# Fitting a minibinder to a MarR family regulator

A lone tryptophan sits toward one end of our site, on a surface otherwise crowded with charged side chains. It belongs to a MarR family transcriptional regulator from Actinomycetota, and we approach it with a helical minibinder of 93 residues.

Here is the target: MSRPEPVTDDPLTPEELERWTAWKHASDVVLERVRREVRTATGLSNADFGVLSIVADADGAVRQGRLCEETGWTQSRASNHLSRMERRELVEREVVPGGVLIHLTDEGRTLLGRARPVHAAAVRRHLLDRLDDDAHVAIARLADALG

Here is the starting binder: GMSPRERIRQVAEESEELARRISEQLNSPGVSPERAERLQQIKEAAKDVAEEAYIFLTVHGDDSTEQEIEEYAEEYESDMRQVESDLDKVESS

Folding the sequences together gives this model.
Amino acid sequence: MSRPEPVTDDPLTPEELERWTAWKHASDVVLERVRREVRTATGLSNADFGVLSIVADADGAVRQGRLCEETGWTQSRASNHLSRMERRELVEREVVPGGVLIHLTDEGRTLLGRARPVHAAAVRRHLLDRLDDDAHVAIARLADALG
Amino acid sequence: GMSPRERIRQVAEESEELARRISEQLNSPGVSPERAERLQQIKEAAKDVAEEAYIFLTVHGDDSTEQEIEEYAEEYESDMRQVESDLDKVESS
Repeated sequence: MSRPEPVTDDPLTPEELERWTAWKHASDVVLERVRREVRTATGLSNADFGVLSIVADADGAVRQGRLCEETGWTQSRASNHLSRMERRELVEREVVPGGVLIHLTDEGRTLLGRARPVHAAAVRRHLLDRLDDDAHVAIARLADALG
Repeated sequence: GMSPRERIRQVAEESEELARRISEQLNSPGVSPERAERLQQIKEAAKDVAEEAYIFLTVHGDDSTEQEIEEYAEEYESDMRQVESDLDKVESS
């Protein structure tokens, strides 16, 4: 009696595809410009910036499993990326009971502190300052609708 | 190329091409929402690999020994192969 409803995967109509393509294009352009500005100013990749932010927001330490949950990364991808960041002295890994704890180093904290103002300015320049009030309201309504 | 540095450059270039190919699939008619979401995730991974390889070559590589560069090349190649494998799974489903 409690069989779930089937999920439809009918193809997008041409009109739906046009709207999806426009959204995807605008999103790709904004994200690429923002990551380029952070990279140019700090040498940090988008993945570096994300890891540093997650660890910093967790008061300087987070379990690798939690990092994977927040990023959607596999353990293998996370392990490879964290190893590279550790060799660059941005994070340190500590084996603890139950897994691996990721610590933010002083160097990682310093570099993130330089990156965050650049990131904020880039987001304003390439997205927020380009939108009028109606557009901001529409985005907020969309975000509420998506939950 | 055969040098570790040339291998990293090749990863950057091939990963950019993977992202471009995925974008073409995302733009084609008939892509389901679920397939589009998975393709978008794989595209972002490809862009990450390409970006990191370029940063290594332009920012970090001059401070690395040949052995360290070899290790980086192997890791970037492994990451690219994972992206390729993930794409193959989506394309075969």

Nothing here is measured: the structures and the effects on binding are all computational predictions.

At the start, the binder's helix 2 sets D48 and E51 against a cluster of target arginines, R35, R39 and R77, while its helix 3 lies along the target's R84 and R87. The target's tryptophan is W20. In each round a script mutates the working design, meaning the best binder so far, and we compare the variant with it. Mutated positions are always the binder's, and the partners they touch are the target's.

## The arginine cluster and the loop

Round 1 changes L to I at position 26, E to M at 51 and E to R at 75. The model expects binding to fall steeply, and we keep the starting design. No reliable pose emerges. Binder E51 had paired with R35 and R39, and E75 with R84 and R87, so removing both acids and adding a positive charge probably suits this basic surface poorly.

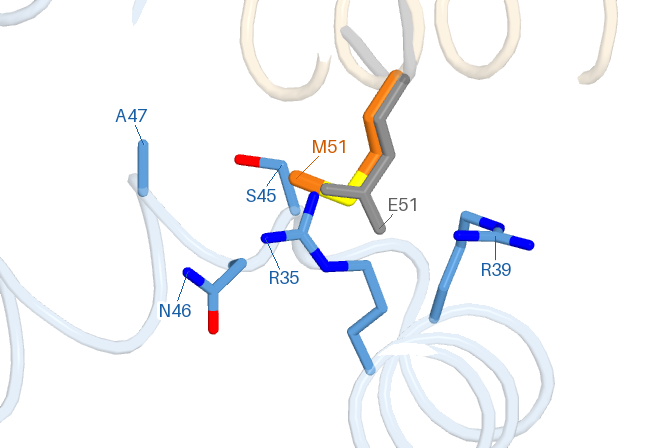
E to M at position 51, laid onto the earlier pose, with the old side chain gray, the new one orange, and target R35, R39, S45 and N46 blue. Throughout, dashed lines are the polar contacts of just the one model drawn; only those that persist from model to model count as bonds in the text.

Round 2 brings V to L at position 31, S to T at 32, K to R at 47 and E to D at 52. The predicted grip tightens, and this becomes the working design. The binder's loop, previously without steady contact, engages: L31 nestles against L12 and W20 and forms a backbone hydrogen bond with L12, while T32 meets D9. Binder R47 makes salt bridges to D28 and E32, where lysine only grazed the target. D52 hydrogen bonds to S45 and H81, where glutamate simply rested against H81. Any of these could contribute.

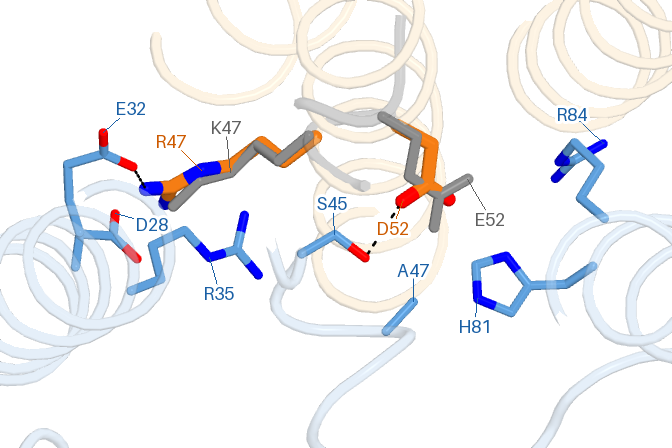
E to D at position 52 and K to R at 47, with target D28, E32, R35, S45 and H81.

## Along helix 3

Round 3 tries R to E at position 5, K to R at 43, Y to E at 72 and Y to W at 76. Predicted binding heads sharply downward, so we discard the variant. Position 5 stays out of contact, R43 still pairs with D28, W76 still leans on R84, and E72 even adds a salt bridge to R87. But binder R47 loses E32 and E51 loses R35, so the cost may lie partly away from the mutations.

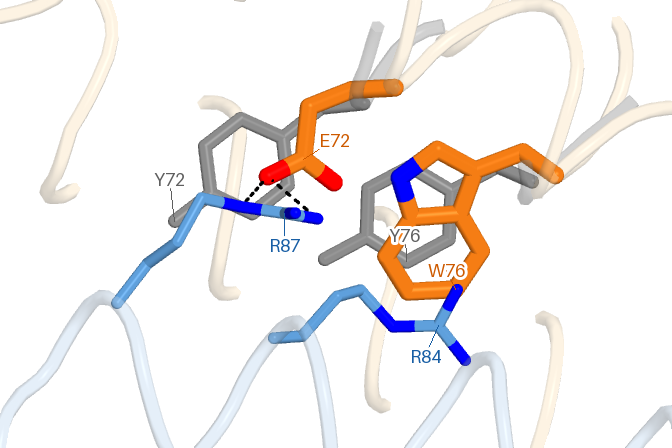
Y to E at position 72 and Y to W at 76, with target R84 and R87.

Round 4 changes Y to W at position 72 and D to Y at 79. The computed verdict is worsened binding, and the working design stays. W72 moves from R84 toward R88, and Y79 gives up the aspartate's salt bridge to R84. The pose shifts, and binder L31 lets go of W20 and of its backbone bond to L12. Extra bulk here may pull the far end of the interface out of register.

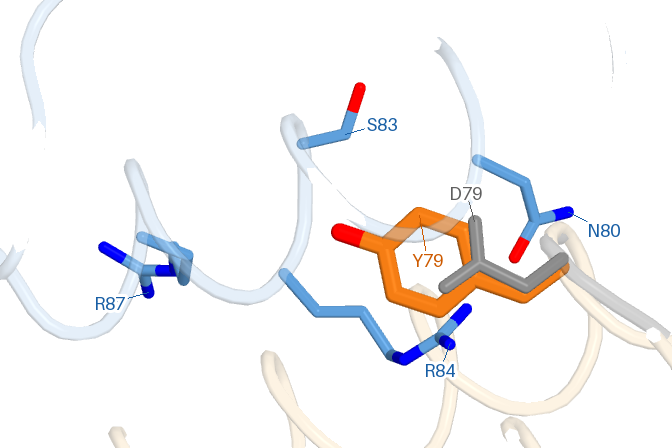
D to Y at position 79, with the old binder laid onto the new pose, beside target N80, S83, R84 and R87.

## Around the target's K24, D28 and R77

Round 5 makes N to D at position 27 and V to F at 49. The pair seems to enhance predicted affinity, and we carry both forward. The asparagine only brushed the target, whereas D27 offers K24 a complementary charge. F49 reaches R77, which valine did not, and an aromatic ring is a natural partner for arginine's flat end. Binder D48 also gains a hydrogen bond to N46.

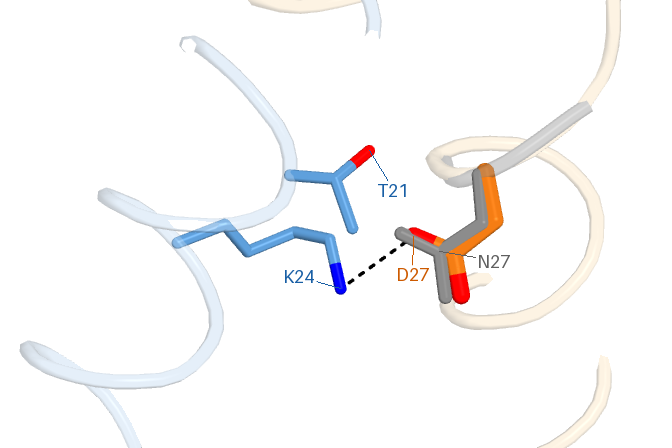
N to D at position 27, with target T21 and K24.

Round 6 restores three starting residues: T to S at position 32, R to K at 47 and F to V at 49. The model expects binding to fall, so we keep none. Serine hardly reaches the target's D9 to P11 stretch, lysine lacks the arginine's salt bridges, and valine leaves R77. Binder L31 also slips off L17 and W20. We cannot separate these losses.

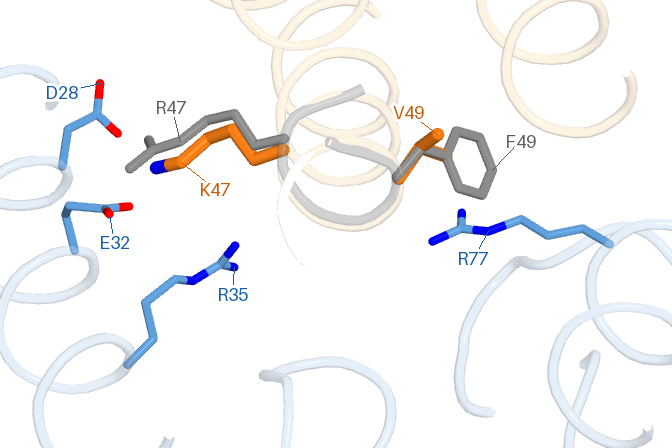
R to K at position 47 and F to V at 49, with target D28, E32, R35 and R77.

Round 7 combines K to R at position 43, E to Y at 44 and Y to W at 76. The modelled grip tightens, giving us a new working design. R43 keeps the D28 salt bridge and lies along K24, W76 takes over against R84, and Y44 has no lasting contact. Binder S23 and T32 gain hydrogen bonds to K24 and D9, although helix 3 loses some contacts with R87. Notice that R43 and W76 also appeared in round 3: the company a mutation keeps matters.

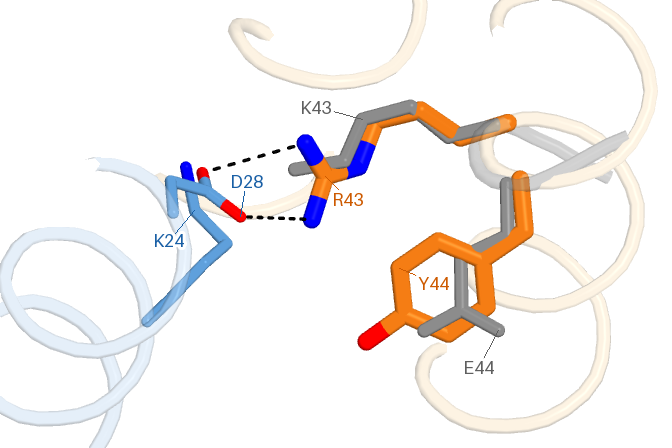
K to R at position 43 and E to Y at 44, with target K24 and D28.

Round 8 tests F to V at position 49 and W to F at 76. Predicted binding moves in neither direction, and the working design stands. Valine again leaves R77, F76 still covers R84, and helix 3 regains contacts with R87. The ring at 49 therefore looks dispensable in this setting.

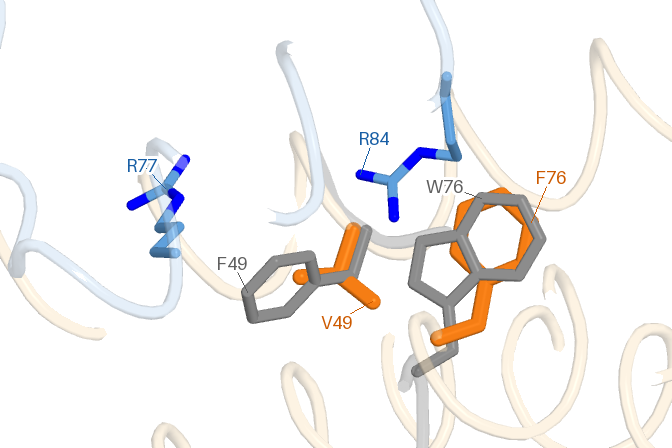
W to F at position 76 and F to V at 49, with target R77 and R84.

## The tryptophan patch and the charged middle

Round 9 makes L to F at position 26, L to H at 31, R to I at 47 and D to L at 79. The computed verdict is much worsened binding, and we drop the set. F26 still touches W20 and K24. H31 keeps the backbone bond but loses leucine's packing against L12, L17 and W20, perhaps because histidine is too polar for that patch. I47 cannot form salt bridges, and L79 trades its hydrogen bond to N80 for simple packing.

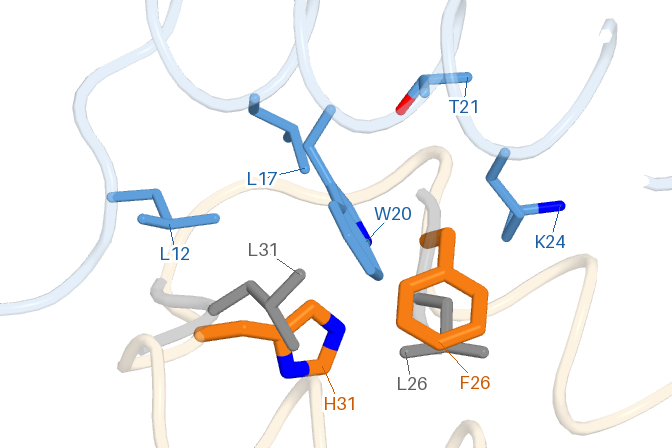
L to F at position 26 and L to H at 31, with target L12, L17, W20, T21 and K24.

Round 10 changes Q to H at position 40, D to L at 48, E to K at 51 and E to Q at 75. These seem to diminish predicted affinity greatly, and none is kept. The binder adopts a different pose: positions 48 and 51 abandon the arginine cluster for the region around target E86, while 40 and 75 lose their partners. As in round 1, stripping acids probably spoils the charge match.

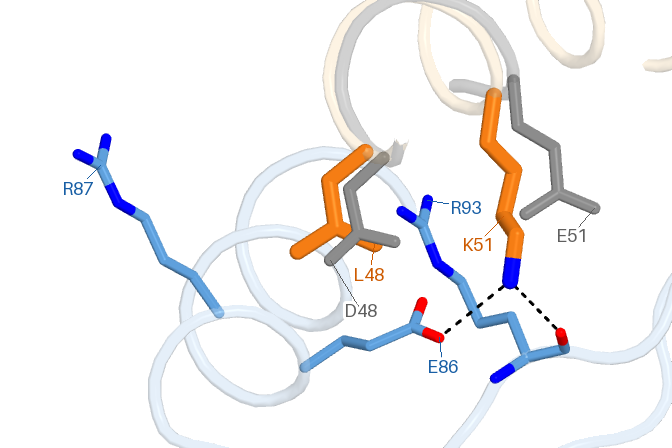
E to K at position 51 and D to L at 48, with the old binder laid onto the new pose, beside target E86, R87 and R93.

Round 11 brings D to G at position 27, P to H at 33 and R to F at 47. The model expects binding to fall, and we move on without them. Glycine has no side chain to offer K24, histidine only skims D9 and L12 where proline sat against them, and phenylalanine cannot pair with D28 or E32.

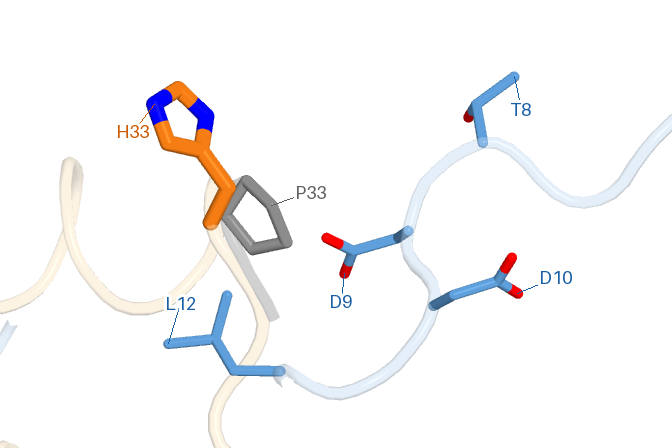
P to H at position 33, with target T8, D9, D10 and L12.

Round 12 tries L to W at position 26 and E to D at 75. The predicted grip neither tightens nor loosens, so the working design remains. W26 still lies against W20 and K24, and the shorter D75 touches N80 but no longer bridges to R84. Binder D27 swaps its K24 salt bridge for a hydrogen bond to T21, which suggests that neither bridge is indispensable.

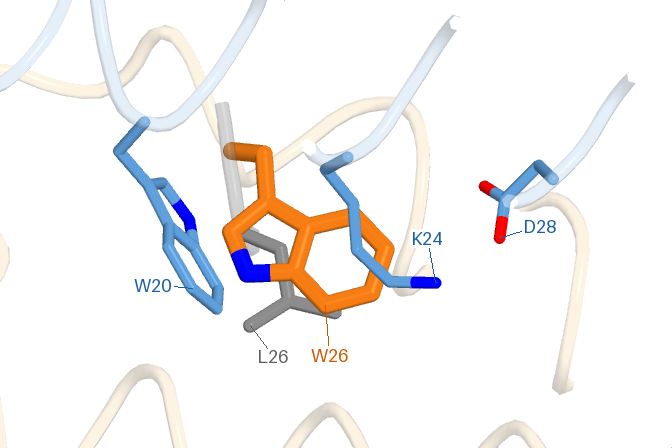
L to W at position 26, with target W20, K24 and D28.

## Facing the target's D28 and E32

Round 13 makes R to T at position 43, R to Y at 47 and E to I at 68. The direction of predicted binding is downward, and we leave these behind. Both binder arginines had paired with D28, and neither replacement does. I68 still touches R87, but without a salt bridge. Losing these charge pairs together is a plausible cause.

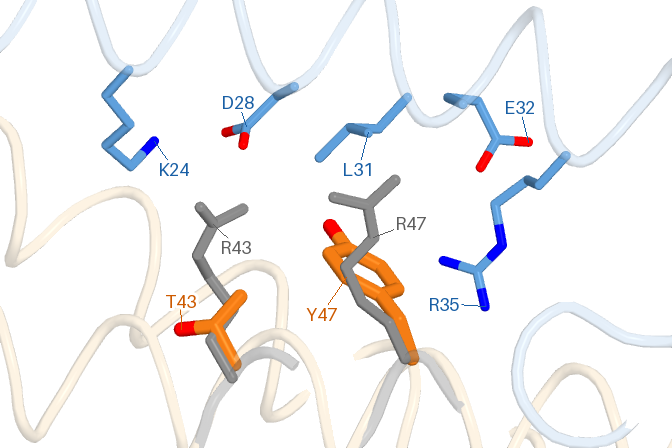
R to Y at position 47 and R to T at 43, with target K24, D28, E32 and R35.

Round 14 changes Q to N at position 40 and R to M at 47. The computed verdict is steady binding, and the working design is unchanged. N40 still meets W20, while methionine gives up the bridges to D28 and E32. Binder R43 remains available for D28, and removing a positive charge near R35 may compensate. So we should not pin the earlier declines on position 47 alone.

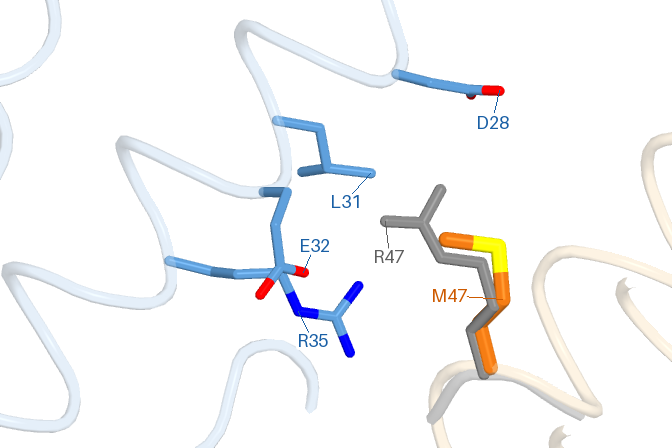
R to M at position 47, with target D28, E32 and R35.

Round 15 combines R to I at position 43, F to D at 49 and E to T at 75. This seems to leave predicted affinity intact, and we stay with the working design. I43 loses contact, but binder R47 still serves D28. D49 takes over the R77 salt bridge from its neighbor D48, and T75 holds R84 through a hydrogen bond instead of a charge pair.

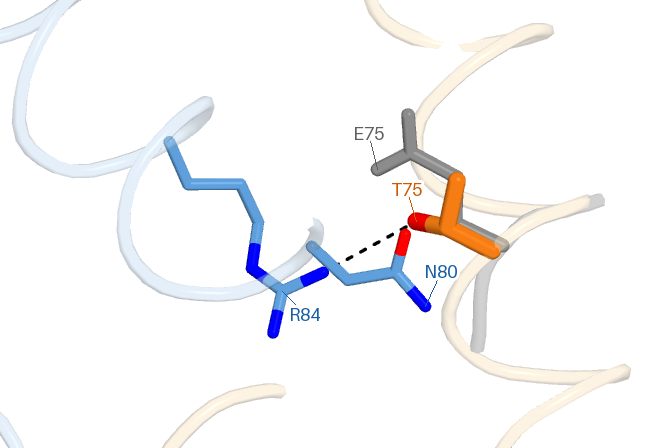
E to T at position 75, with target N80 and R84.

Round 16 pairs Q to N at position 40 with D to N at 48. The model expects binding to fall steeply, and we discard the pair. N40 now only brushes W20, but it was tolerated in round 14, which points toward position 48. Asparagine there has nearly the shape of aspartate and hydrogen bonds to R35 and N46, yet it cannot form the salt bridges to R35 and R77. The charge itself probably matters.

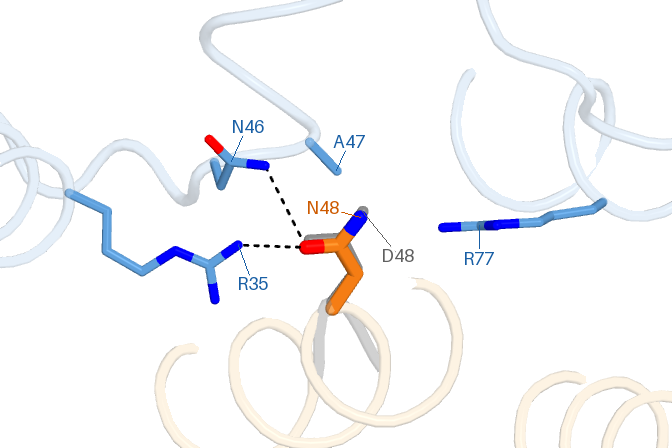
D to N at position 48, with target R35, N46 and R77.

## Helix 1 and the loop

Round 17 tries S to E at position 23, D to S at 27 and F to W at 49. The predicted grip loosens greatly, and the working design stays. E23 loses serine's hydrogen bond to K24 and puts a negative charge near D28, while S27 scarcely reaches T21 or K24. W49 still rests on R77, so the visible damage is in helix 1.

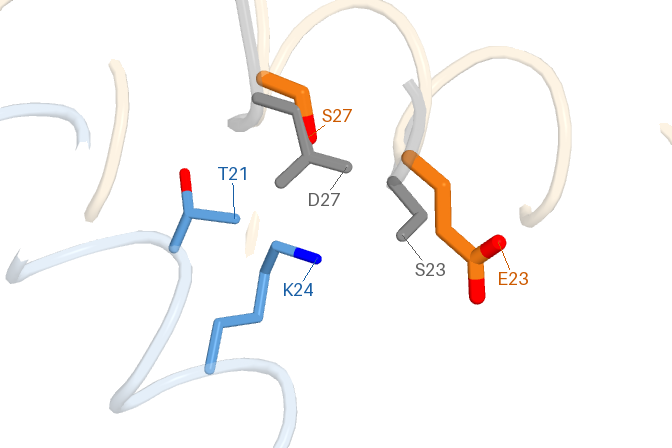
D to S at position 27 and S to E at 23, with target T21 and K24.

Round 18 brings D to Y at position 27, T to Y at 32, E to R at 34 and Q to I at 40. Predicted binding turns sharply downward, and nothing is carried forward. Y27 touches T21 but cannot pair with K24. Positions 32 and 34 detach from D9, and position 40 from W20. Even a charge that should attract D9, the new R34, finds no steady partner.

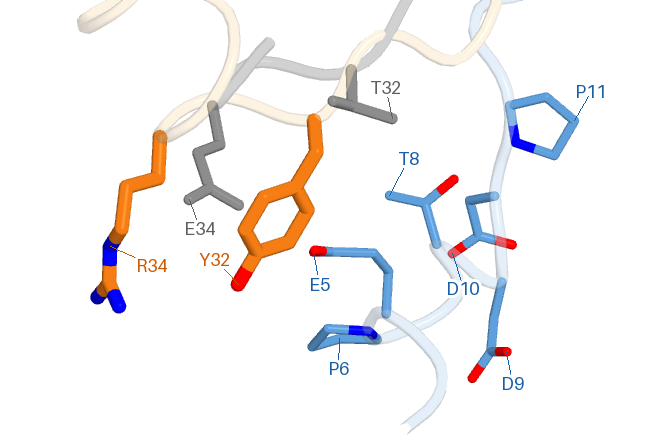
T to Y at position 32 and E to R at 34, with target D9, D10 and P11.

Round 19 makes P to I at position 33 and Y to D at 72. The computed verdict is worsened binding, and we keep neither. Isoleucine only grazes L12, and its binder neighbors T32 and E34 lose contacts too, suggesting that rigid proline helps position this segment. D72 trades the ring's contact with R84 for a salt bridge to R87. As in round 3, that new bridge does not rescue the variant.

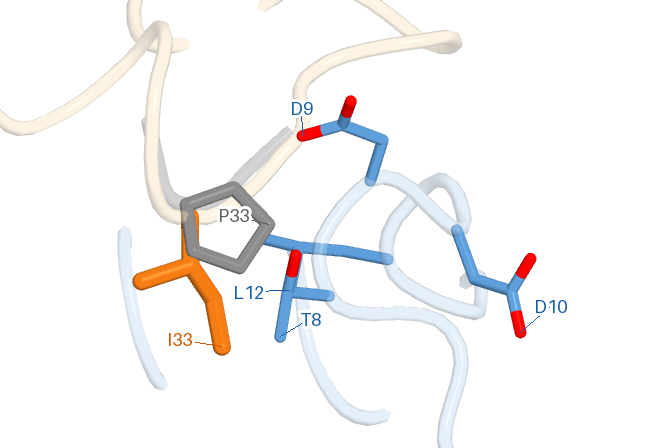
P to I at position 33, with target T8, D9, D10 and L12.

## What this target wants

The best design comes from round 7 and carries the mutations of rounds 2, 5 and 7. It is predicted to bind far better than the start, with a confidently modelled interface.

Its sequence is: GMSPRERIRQVAEESEELARRISEQLDSPGLTPERAERLQQIRYAARDFAEDAYIFLTVHGDDSTEQEIEEYAEEWESDMRQVESDLDKVESS

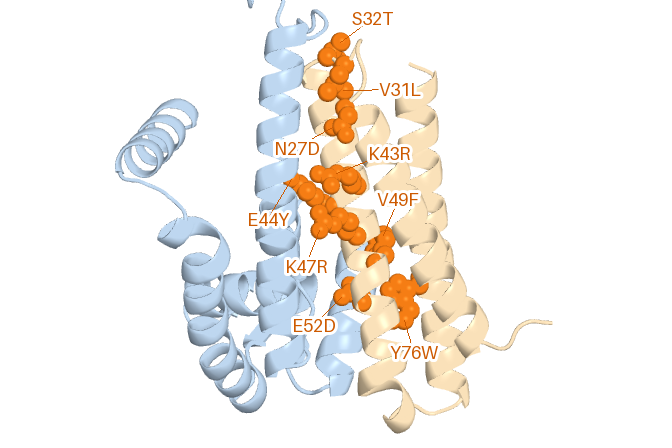
The final complex, with the target pale blue, the binder pale orange, and side chains that differ from the start as orange spheres.

The predictions favor acids at binder positions 48 and 51, facing the target's R35, R39 and R77, with the clearest case for the charge at 48. Beside them, D52 supplies hydrogen bonds to S45 and H81. They also favor at least one arginine, at 43 or 47, facing the target's D28.

Around the target's W20, L12 and D9, they favor a hydrophobic leucine at binder position 31, a compact threonine at 32 and proline at 33, with S23 and D27 presented to the target's T21 and K24. On helix 3 they favor keeping Y72 and an aromatic residue at 76 against the target's R84. Binder positions 26, 49 and 75 allow some variation.

Most of this evidence comes from grouped mutations. With that caution, the predictions argue against neutral or positive replacements at 48 and 51, an acid at 23 near the target's D28, added bulk at 72 and 79 together, and changes that peel the binder's loop away from the tryptophan patch.